# An antibody Fv against a Streptomyces helicase associated domain-containing protein

Target sequence, possibly one domain of the protein: MFLRTRVLLPDSEIWLTGYNTLRTWVREHGHARVPSDTTVKSGDDDGTYGLGAWVSEQRRAFKAGTLKAWRVDLLNEVGMVWSVTRGSGGT

Starting Fv, VH and VL: VH: QVQLQQPGAELVKPGASVKLSCKASGYTFTGYEMNWVKQRPGQGLEWIGNILLRYDFANYNEKFKRKATLTVDTSSSTAYMQLSSLTSDDSAVYYCVRWGIVNPDSQYWGQGTLVTVSA VL: DIVMTQAAPSVSVTPGESVSISCRSSKSLEGSSGISLLYWFLQRPGQSPQLLIYRVSNRYSGVPDRFSGSGSGTAFTLRISRVEAEDVGVYYCLQETQGLGTFGAGTKLELK

Predicted starting complex, target first:
């Protein structure tokens, strides 16, 4: 499988911002169980990044079968949690 | 045991390009990235960028975006950095650093390659 | 972009005494839940840098407990107690945010 790792399209660059934010979160916390309301400071401006919402979007796209395979692979490497059970689903 | 092999030295002319190699022992790249770090003689450390070893996905320090290109060859377990349009400011030691994507304490430093840009 | 400042280019210390090395960031490094990806490295003469401290205060495996890190927000400190000859070298802080890293300029530790 050839991976498309060099992408100059705006939507891929936007997605990689979310990925790098999640990767930083994981290195800070040691896991990818991001609470759904989590926001983090953005390195690009004075605002915040909605990491919890971004993670939820990835889960939804994965369930729908619309999340690109290379994105699934990257998220798996950081320990992405794809499904939420009742006892752990406070997100 | 992880080891990173870098050539000891490269002598290059101004205006040329050079491609530095960093060969990891073993063949599994899953869960790691390669970082590249510059150190001019008698100076401090500068982070250049990183690349995910299994995927050709790189992040760059803005200062180096037009200077450095990071690539990986998973079949040979080798990461590369190409430096273009060399000047004397590019004369430095360049380290590769294999770093865990998840574990910030999982890292190994190469011994560095001394690049000398001389007419 | 984040600038990391180590204000002292060098420090001199008498063997057996303690020293502190400071590192400041131009922006808060406080991540979610107050955790910062702030690292300390030692580069001994003629060697590659080696990791001492990660996440502000966690010692890397095999690092003696006389090395300690502290700080939050924009101000971070590496403390070295009972300094020994093997501690001579240049100390660098590093921050990491969203896949981008920045080193401080380094602080050289010398023995009197």

The site is mostly helical, covering target residues from L16 to H29 and from W70 to V78. Numbering is sequential along each chain. Antibody residues are marked VH or VL, and unmarked residues are the target's. All structures and binding outcomes here come from computational prediction, not measurement. Each variant is compared with the parent sequence, the best design up to that point.

## The CDR-L1 edge and CDR-H2

What does VL S32Y do, where serine only grazes target W25, E28, H29, T38 and T39?

Predicted binding is about the same, and the parent sequence stays. The tyrosine merely brushes K41, so its ring seems to find little to rest on.

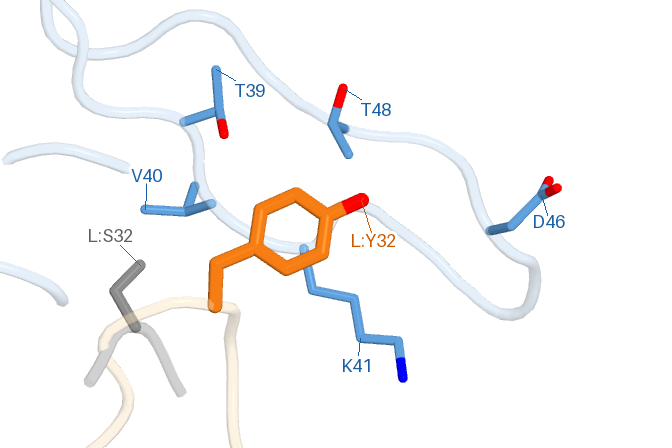
VL S32Y near target T39, V40 and K41, with the old binder laid onto the new pose, the old side chain gray, the new one orange and target residues blue. Only one of the repeated predictions is pictured each time, with dashes for its possible hydrogen bonds; the description keeps to bonds found in a majority of the models.

How does VH N50W fare, replacing an asparagine in faint contact with target R23?

It is predicted to improve binding and becomes the parent sequence. The tryptophan only grazes N20, while VH D56 gains contact with R4 and VH N59 loses its hydrogen bond to N20. These contacts do not explain the gain.

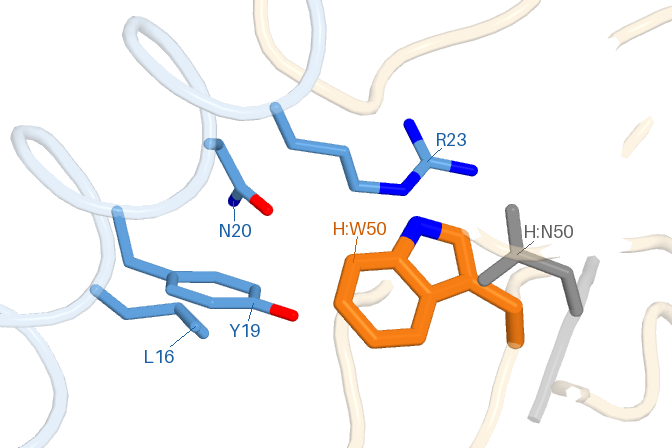
VH N50W with target L16, Y19, N20 and R23.

VH D56 now lies against target L3 and R4. What happens with VH D56E?

The swap is predicted to leave binding essentially unchanged and is not kept. Glutamate retains the charge but hardly reaches either residue, and VL Y39 loses a hydrogen bond to R27. The contact with L3 and R4 probably contributes little.

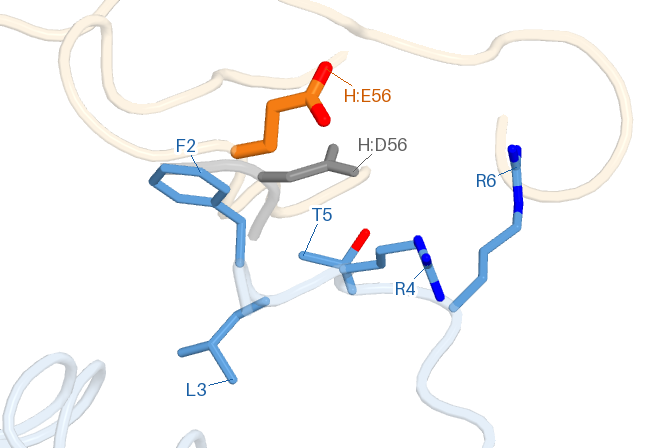
VH D56E beside target residues F2 through R6.

## The CDR3 loops and the surroundings of R27

What comes of VH N59H/V102F/N103W with VL Q98T? VH N59 skims target N20, VH V102 rests on V26 and V78, VH N103 has no steady partner, and VL Q98 hydrogen-bonds to T21 and T24.

The variant is predicted to bind worse and is set aside. The phenylalanine adds contact with G79, but the histidine and tryptophan gain nothing. The threonine loses both hydrogen bonds, and VL E96 loses a salt bridge to R23. Those polar losses may matter, though no swap can be singled out.

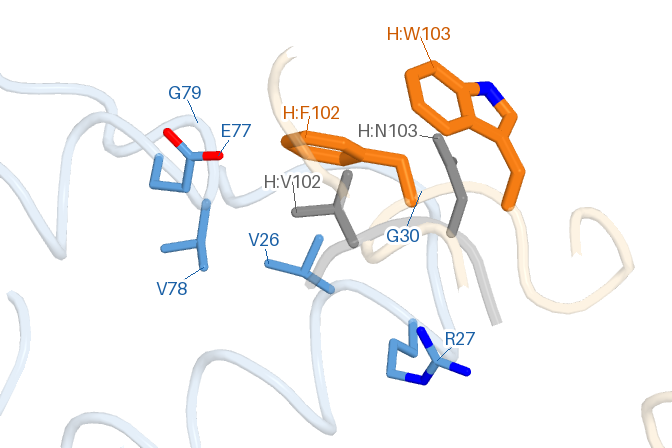
VH V102F/N103W with target V26, R27, G30, E77, V78 and G79.

VL G99 lightly touches target R23 and T24. What is the effect of VL G99P?

It is predicted to impair binding and is dropped. Proline makes no steady contact, and neighboring VL Q98 loses its backbone hydrogen bond to T24, although VH gains contacts elsewhere. Proline's restricted backbone may bend the loop unfavorably.

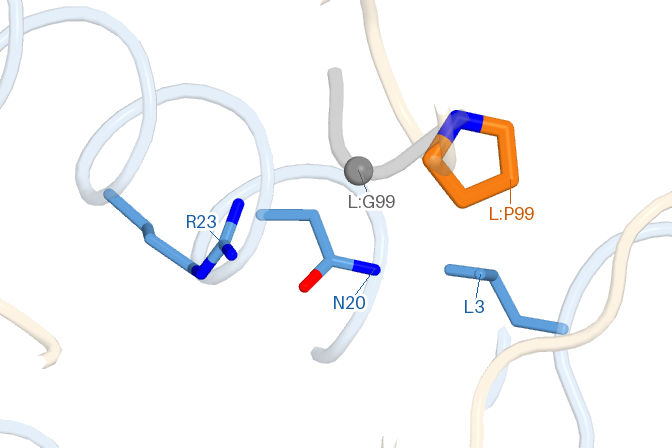
VL G99P with target L3, N20 and R23.

And VL Y39R, at a tyrosine that hydrogen-bonds to target R27?

Predicted binding worsens, so the tyrosine stays. The new arginine sits close to R27, and VL R55 loses its hydrogen bond to that residue's backbone. Repulsion between like charges probably outweighs a salt bridge gained between VH E33 and R27.

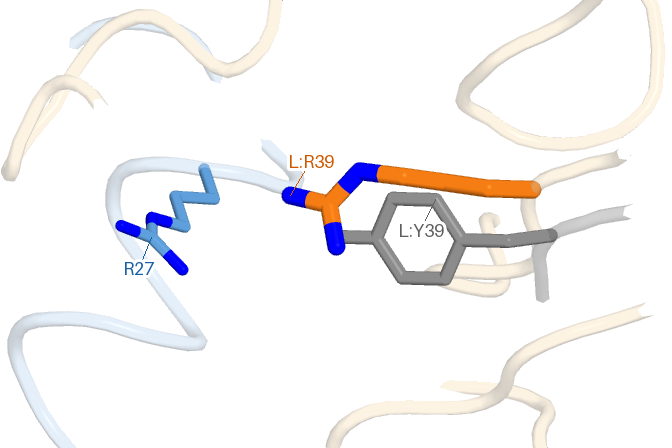
VL Y39R beside target R27.

What follows from VH I101T with VL S33E/R55Y/G99S? VH I101 lies against target R23 and makes a backbone hydrogen bond to R27. VL S33 hydrogen-bonds to E28, VL R55 bonds to the R27 backbone, and VL G99 grazes R23 and T24.

This variant is predicted to bind far worse and is discarded. No reliable pose emerges, so there are no new contacts to read. Placing a glutamate near E28 could be costly, but the four swaps cannot be separated.

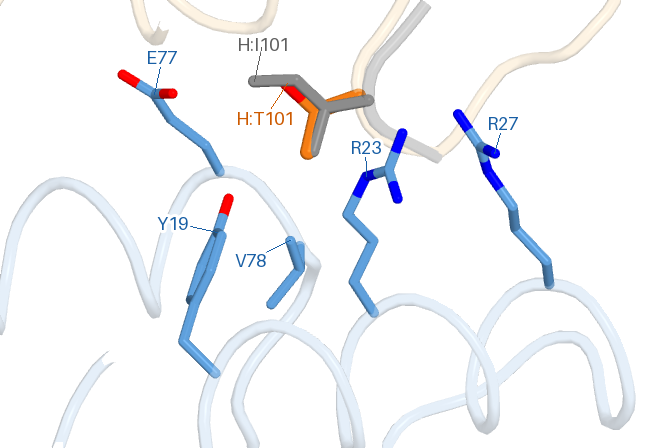
VH I101T with target Y19, R23, R27, E77 and V78.

## CDR-H2 and its neighboring loops

VH R54 forms a salt bridge with target E77. What does VH R54I change?

The swap is predicted to improve binding and joins the parent sequence. Isoleucine packs against E77, while VH I101 gains contact with V78, VH V102 with G30, and VL I35 with H29. Some hydrogen bonds from VL are lost. Exposed salt bridges often contribute little because water competes for both charges, and the shorter side chain may let the Fv settle more snugly.

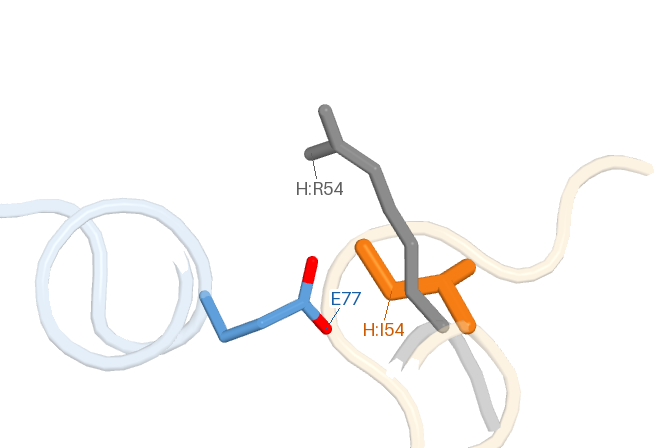
VH R54I beside target E77, with the old binder laid onto the new pose.

What about VH F57W/G100P with VL S33T/G99L? VH F57 covers target L16, Y19 and L74, and VH G100 makes a backbone hydrogen bond to R27. VL S33 bonds to H29, and VL G99 skims R23 and T24.

Together they are predicted to impair binding severely, and none is kept. The tryptophan touches L16 and N20 but leaves Y19 and L74. The proline retains the bond to R27, the threonine contacts E28 and H29, and the leucine reaches N20. Lost hydrophobic packing is one possible cause.

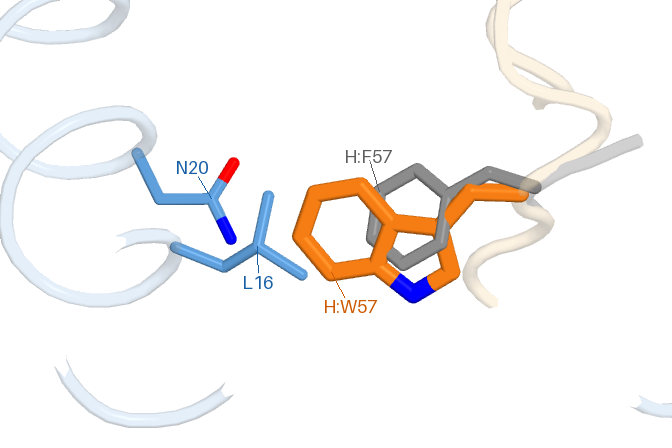
VH F57W with target L16 and N20, the old binder laid onto the new pose.

How does the Fv respond to VH L52N/N59T with VL S33R/L37W? VH L52 rests on target L74, VH N59 has no steady contact, VL S33 bonds to H29, and VL L37 lies across R27 and E28.

Predicted binding is far worse, with no dependable pose, and the parent sequence stands. One leucine turns polar and another becomes much bulkier. Either could disturb the fit, but neither is tested alone here.

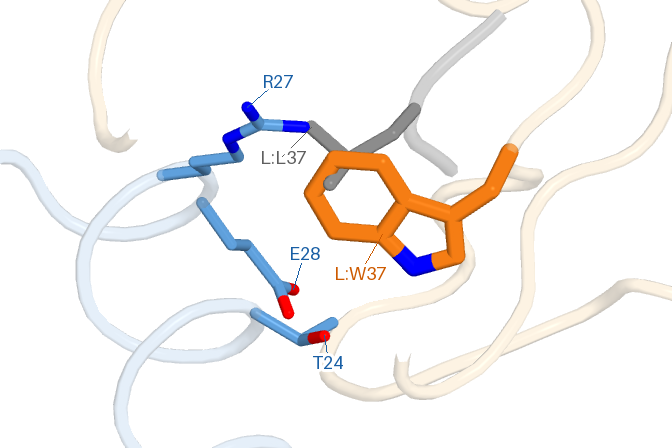
VL L37W with target T24, R27 and E28.

## CDR-H3 and the VL loops

What results from VH F29Y/G100D/I101R with VL S32I? VH F29 grazes target E77, and VH G100 and VH I101 make backbone hydrogen bonds to R27. VH I101 also packs against E77 and V78, and VL S32 against V40.

The variant is predicted to bind worse and is not adopted. The tyrosine still only grazes E77, but the arginine forms a salt bridge with it, and the new isoleucine touches T21, T24, W25 and V40. Both CDR-H3 backbone bonds to R27 disappear, as does VH F57's contact with Y19. The added contacts may not make up for those anchors.

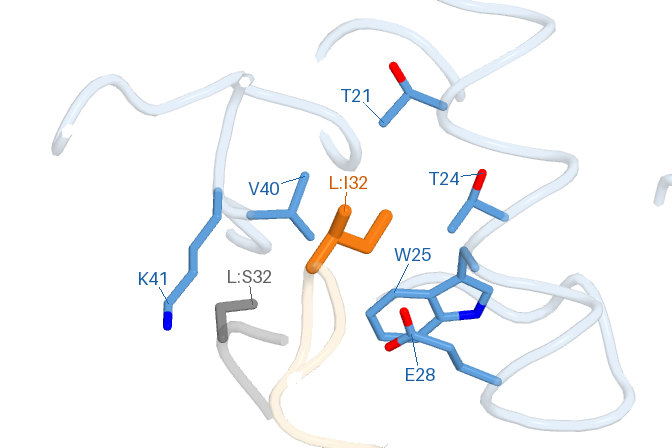
VL S32I with target T21, T24, W25, E28, V40 and K41, the old binder laid onto the new pose.

Where does VH D56P/V102K with VL Q98N/G99V lead? VH D56 by now has no steady partner, and VH V102 rests on target V26, G30 and V78. VL Q98 grazes T24, and VL G99 grazes R23 and T24.

This variant is predicted to bind better and becomes the parent sequence. The lysine keeps the packing on V26 and V78, presumably through its hydrocarbon stem, and the valine meets N20. The proline has no steady contact, and the asparagine brushes G43 and D44. VH T30, VH E33 and VH L52 gain packing on E77, R23 and Y19, respectively. A better overall fit is plausible, but credit belongs to the set.

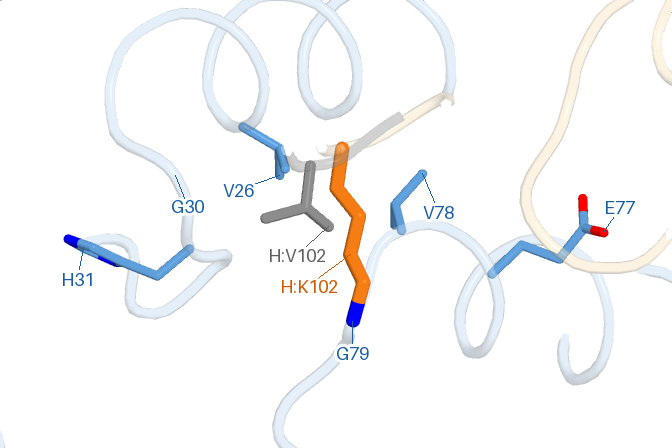
VH V102K with target V26, G30, H31, E77, V78 and G79.

What do VH T30N/N59S/I101D and VL E96Y do together? VH T30 touches target E77, and VH N59 bonds to N20. VH I101 packs against E77 and V78 and bonds to R27, while VL E96 forms a salt bridge with R27.

They are predicted to impair binding sharply and are left behind. The aspartate pairs with R23 and R27 but abandons E77 and V78. The tyrosine touches R27 without a salt bridge, the serine loses N20, and the asparagine hardly reaches E77. The new charge pairs apparently cannot offset the combined losses.

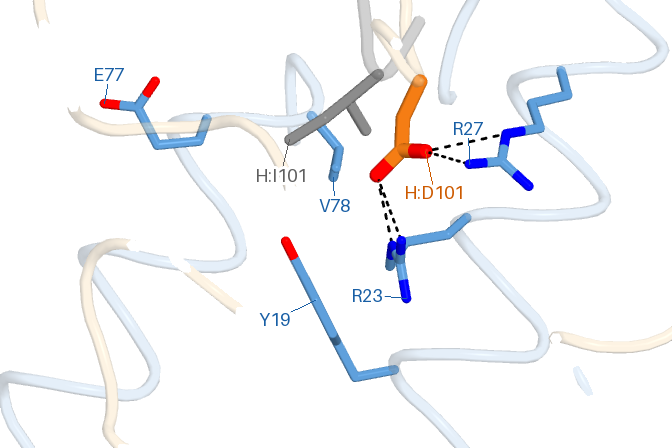
VH I101D with target Y19, R23, R27, E77 and V78.

What does VL L37F do by itself, where leucine lies across target R27 and E28?

It is predicted to bind far worse, so leucine stays. No convincing pose is found, as in the variant with tryptophan here. The space probably suits a compact aliphatic side chain better than a rigid ring.

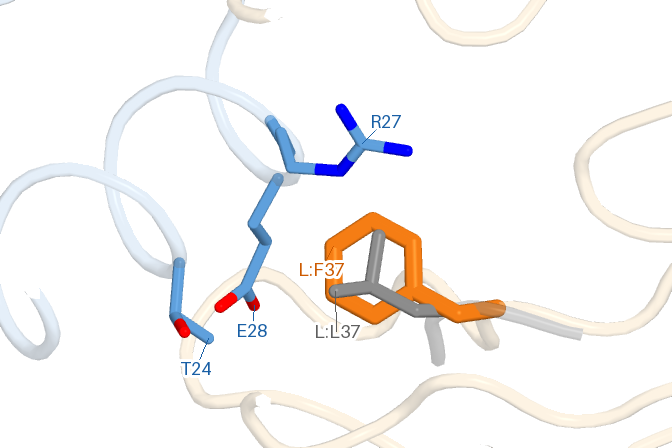
VL L37F with target T24, R27 and E28.

And VH I101Q alone, at the isoleucine that packs against target E77 and V78 and makes a backbone bond to R27?

Predicted binding falls steeply, and the swap is not kept. Glutamine retains the R27 bond and V78 contact and adds a hydrogen bond to Y19. However, it leaves E77, and VH T30, VH I54 and VL I35 each lose a contact. The position seems to need a branched hydrophobic group, consistent with the poorer variants carrying threonine, arginine or aspartate.

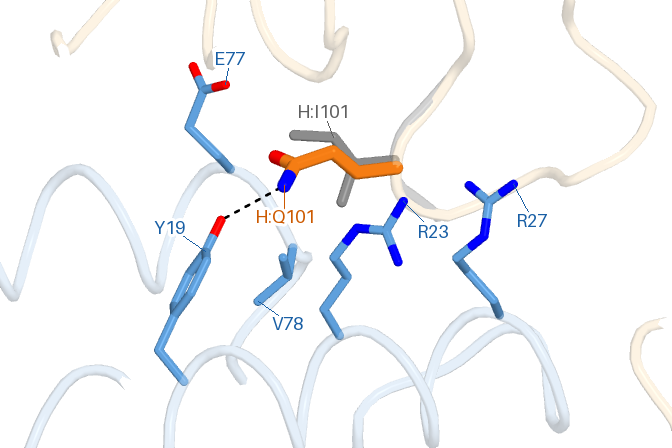
VH I101Q with target Y19, R23, R27, E77 and V78.

## The whole interface

The best design carries VH N50W/R54I/D56P/V102K and VL Q98N/G99V. It is predicted to bind far better than the starting Fv, with moderate confidence in the modelled interface.

Its sequence: VH: QVQLQQPGAELVKPGASVKLSCKASGYTFTGYEMNWVKQRPGQGLEWIGWILLIYPFANYNEKFKRKATLTVDTSSSTAYMQLSSLTSDDSAVYYCVRWGIKNPDSQYWGQGTLVTVSA VL: DIVMTQAAPSVSVTPGESVSISCRSSKSLEGSSGISLLYWFLQRPGQSPQLLIYRVSNRYSGVPDRFSGSGSGTAFTLRISRVEAEDVGVYYCLQETNVLGTFGAGTKLELK

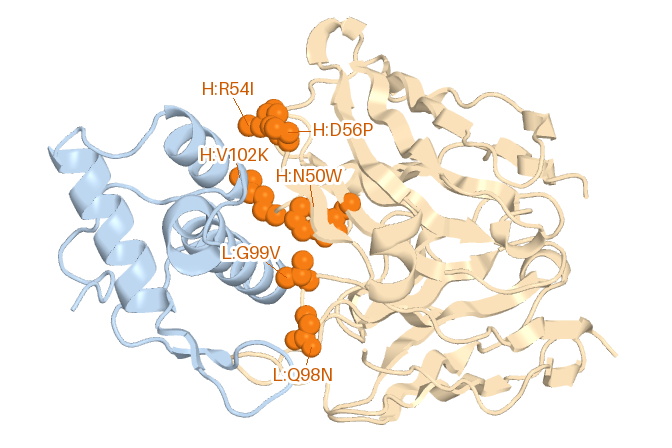
The final complex, with the target pale blue, the Fv pale orange and side chains that differ from the start as orange spheres.

The predictions favor a binder that surrounds target R27 with backbone hydrogen bonds from VH G100 and VH I101, an acidic partner at VL 96 and leucine at VL 37. They also favor nonpolar cover for Y19, L74, E77 and V78, supplied by VH L52, VH I54, VH Y55, VH F57 and VH I101. Even beside acidic E77, isoleucine at VH 54 is preferred to a salt-bridging arginine. Tryptophan suits VH 50, where it ends up against R23.

The changes to avoid, on these predictions, are a positive charge at VL 39 beside R27, aromatic rings at VL 37, polar side chains at VH 101 and proline at VL 99.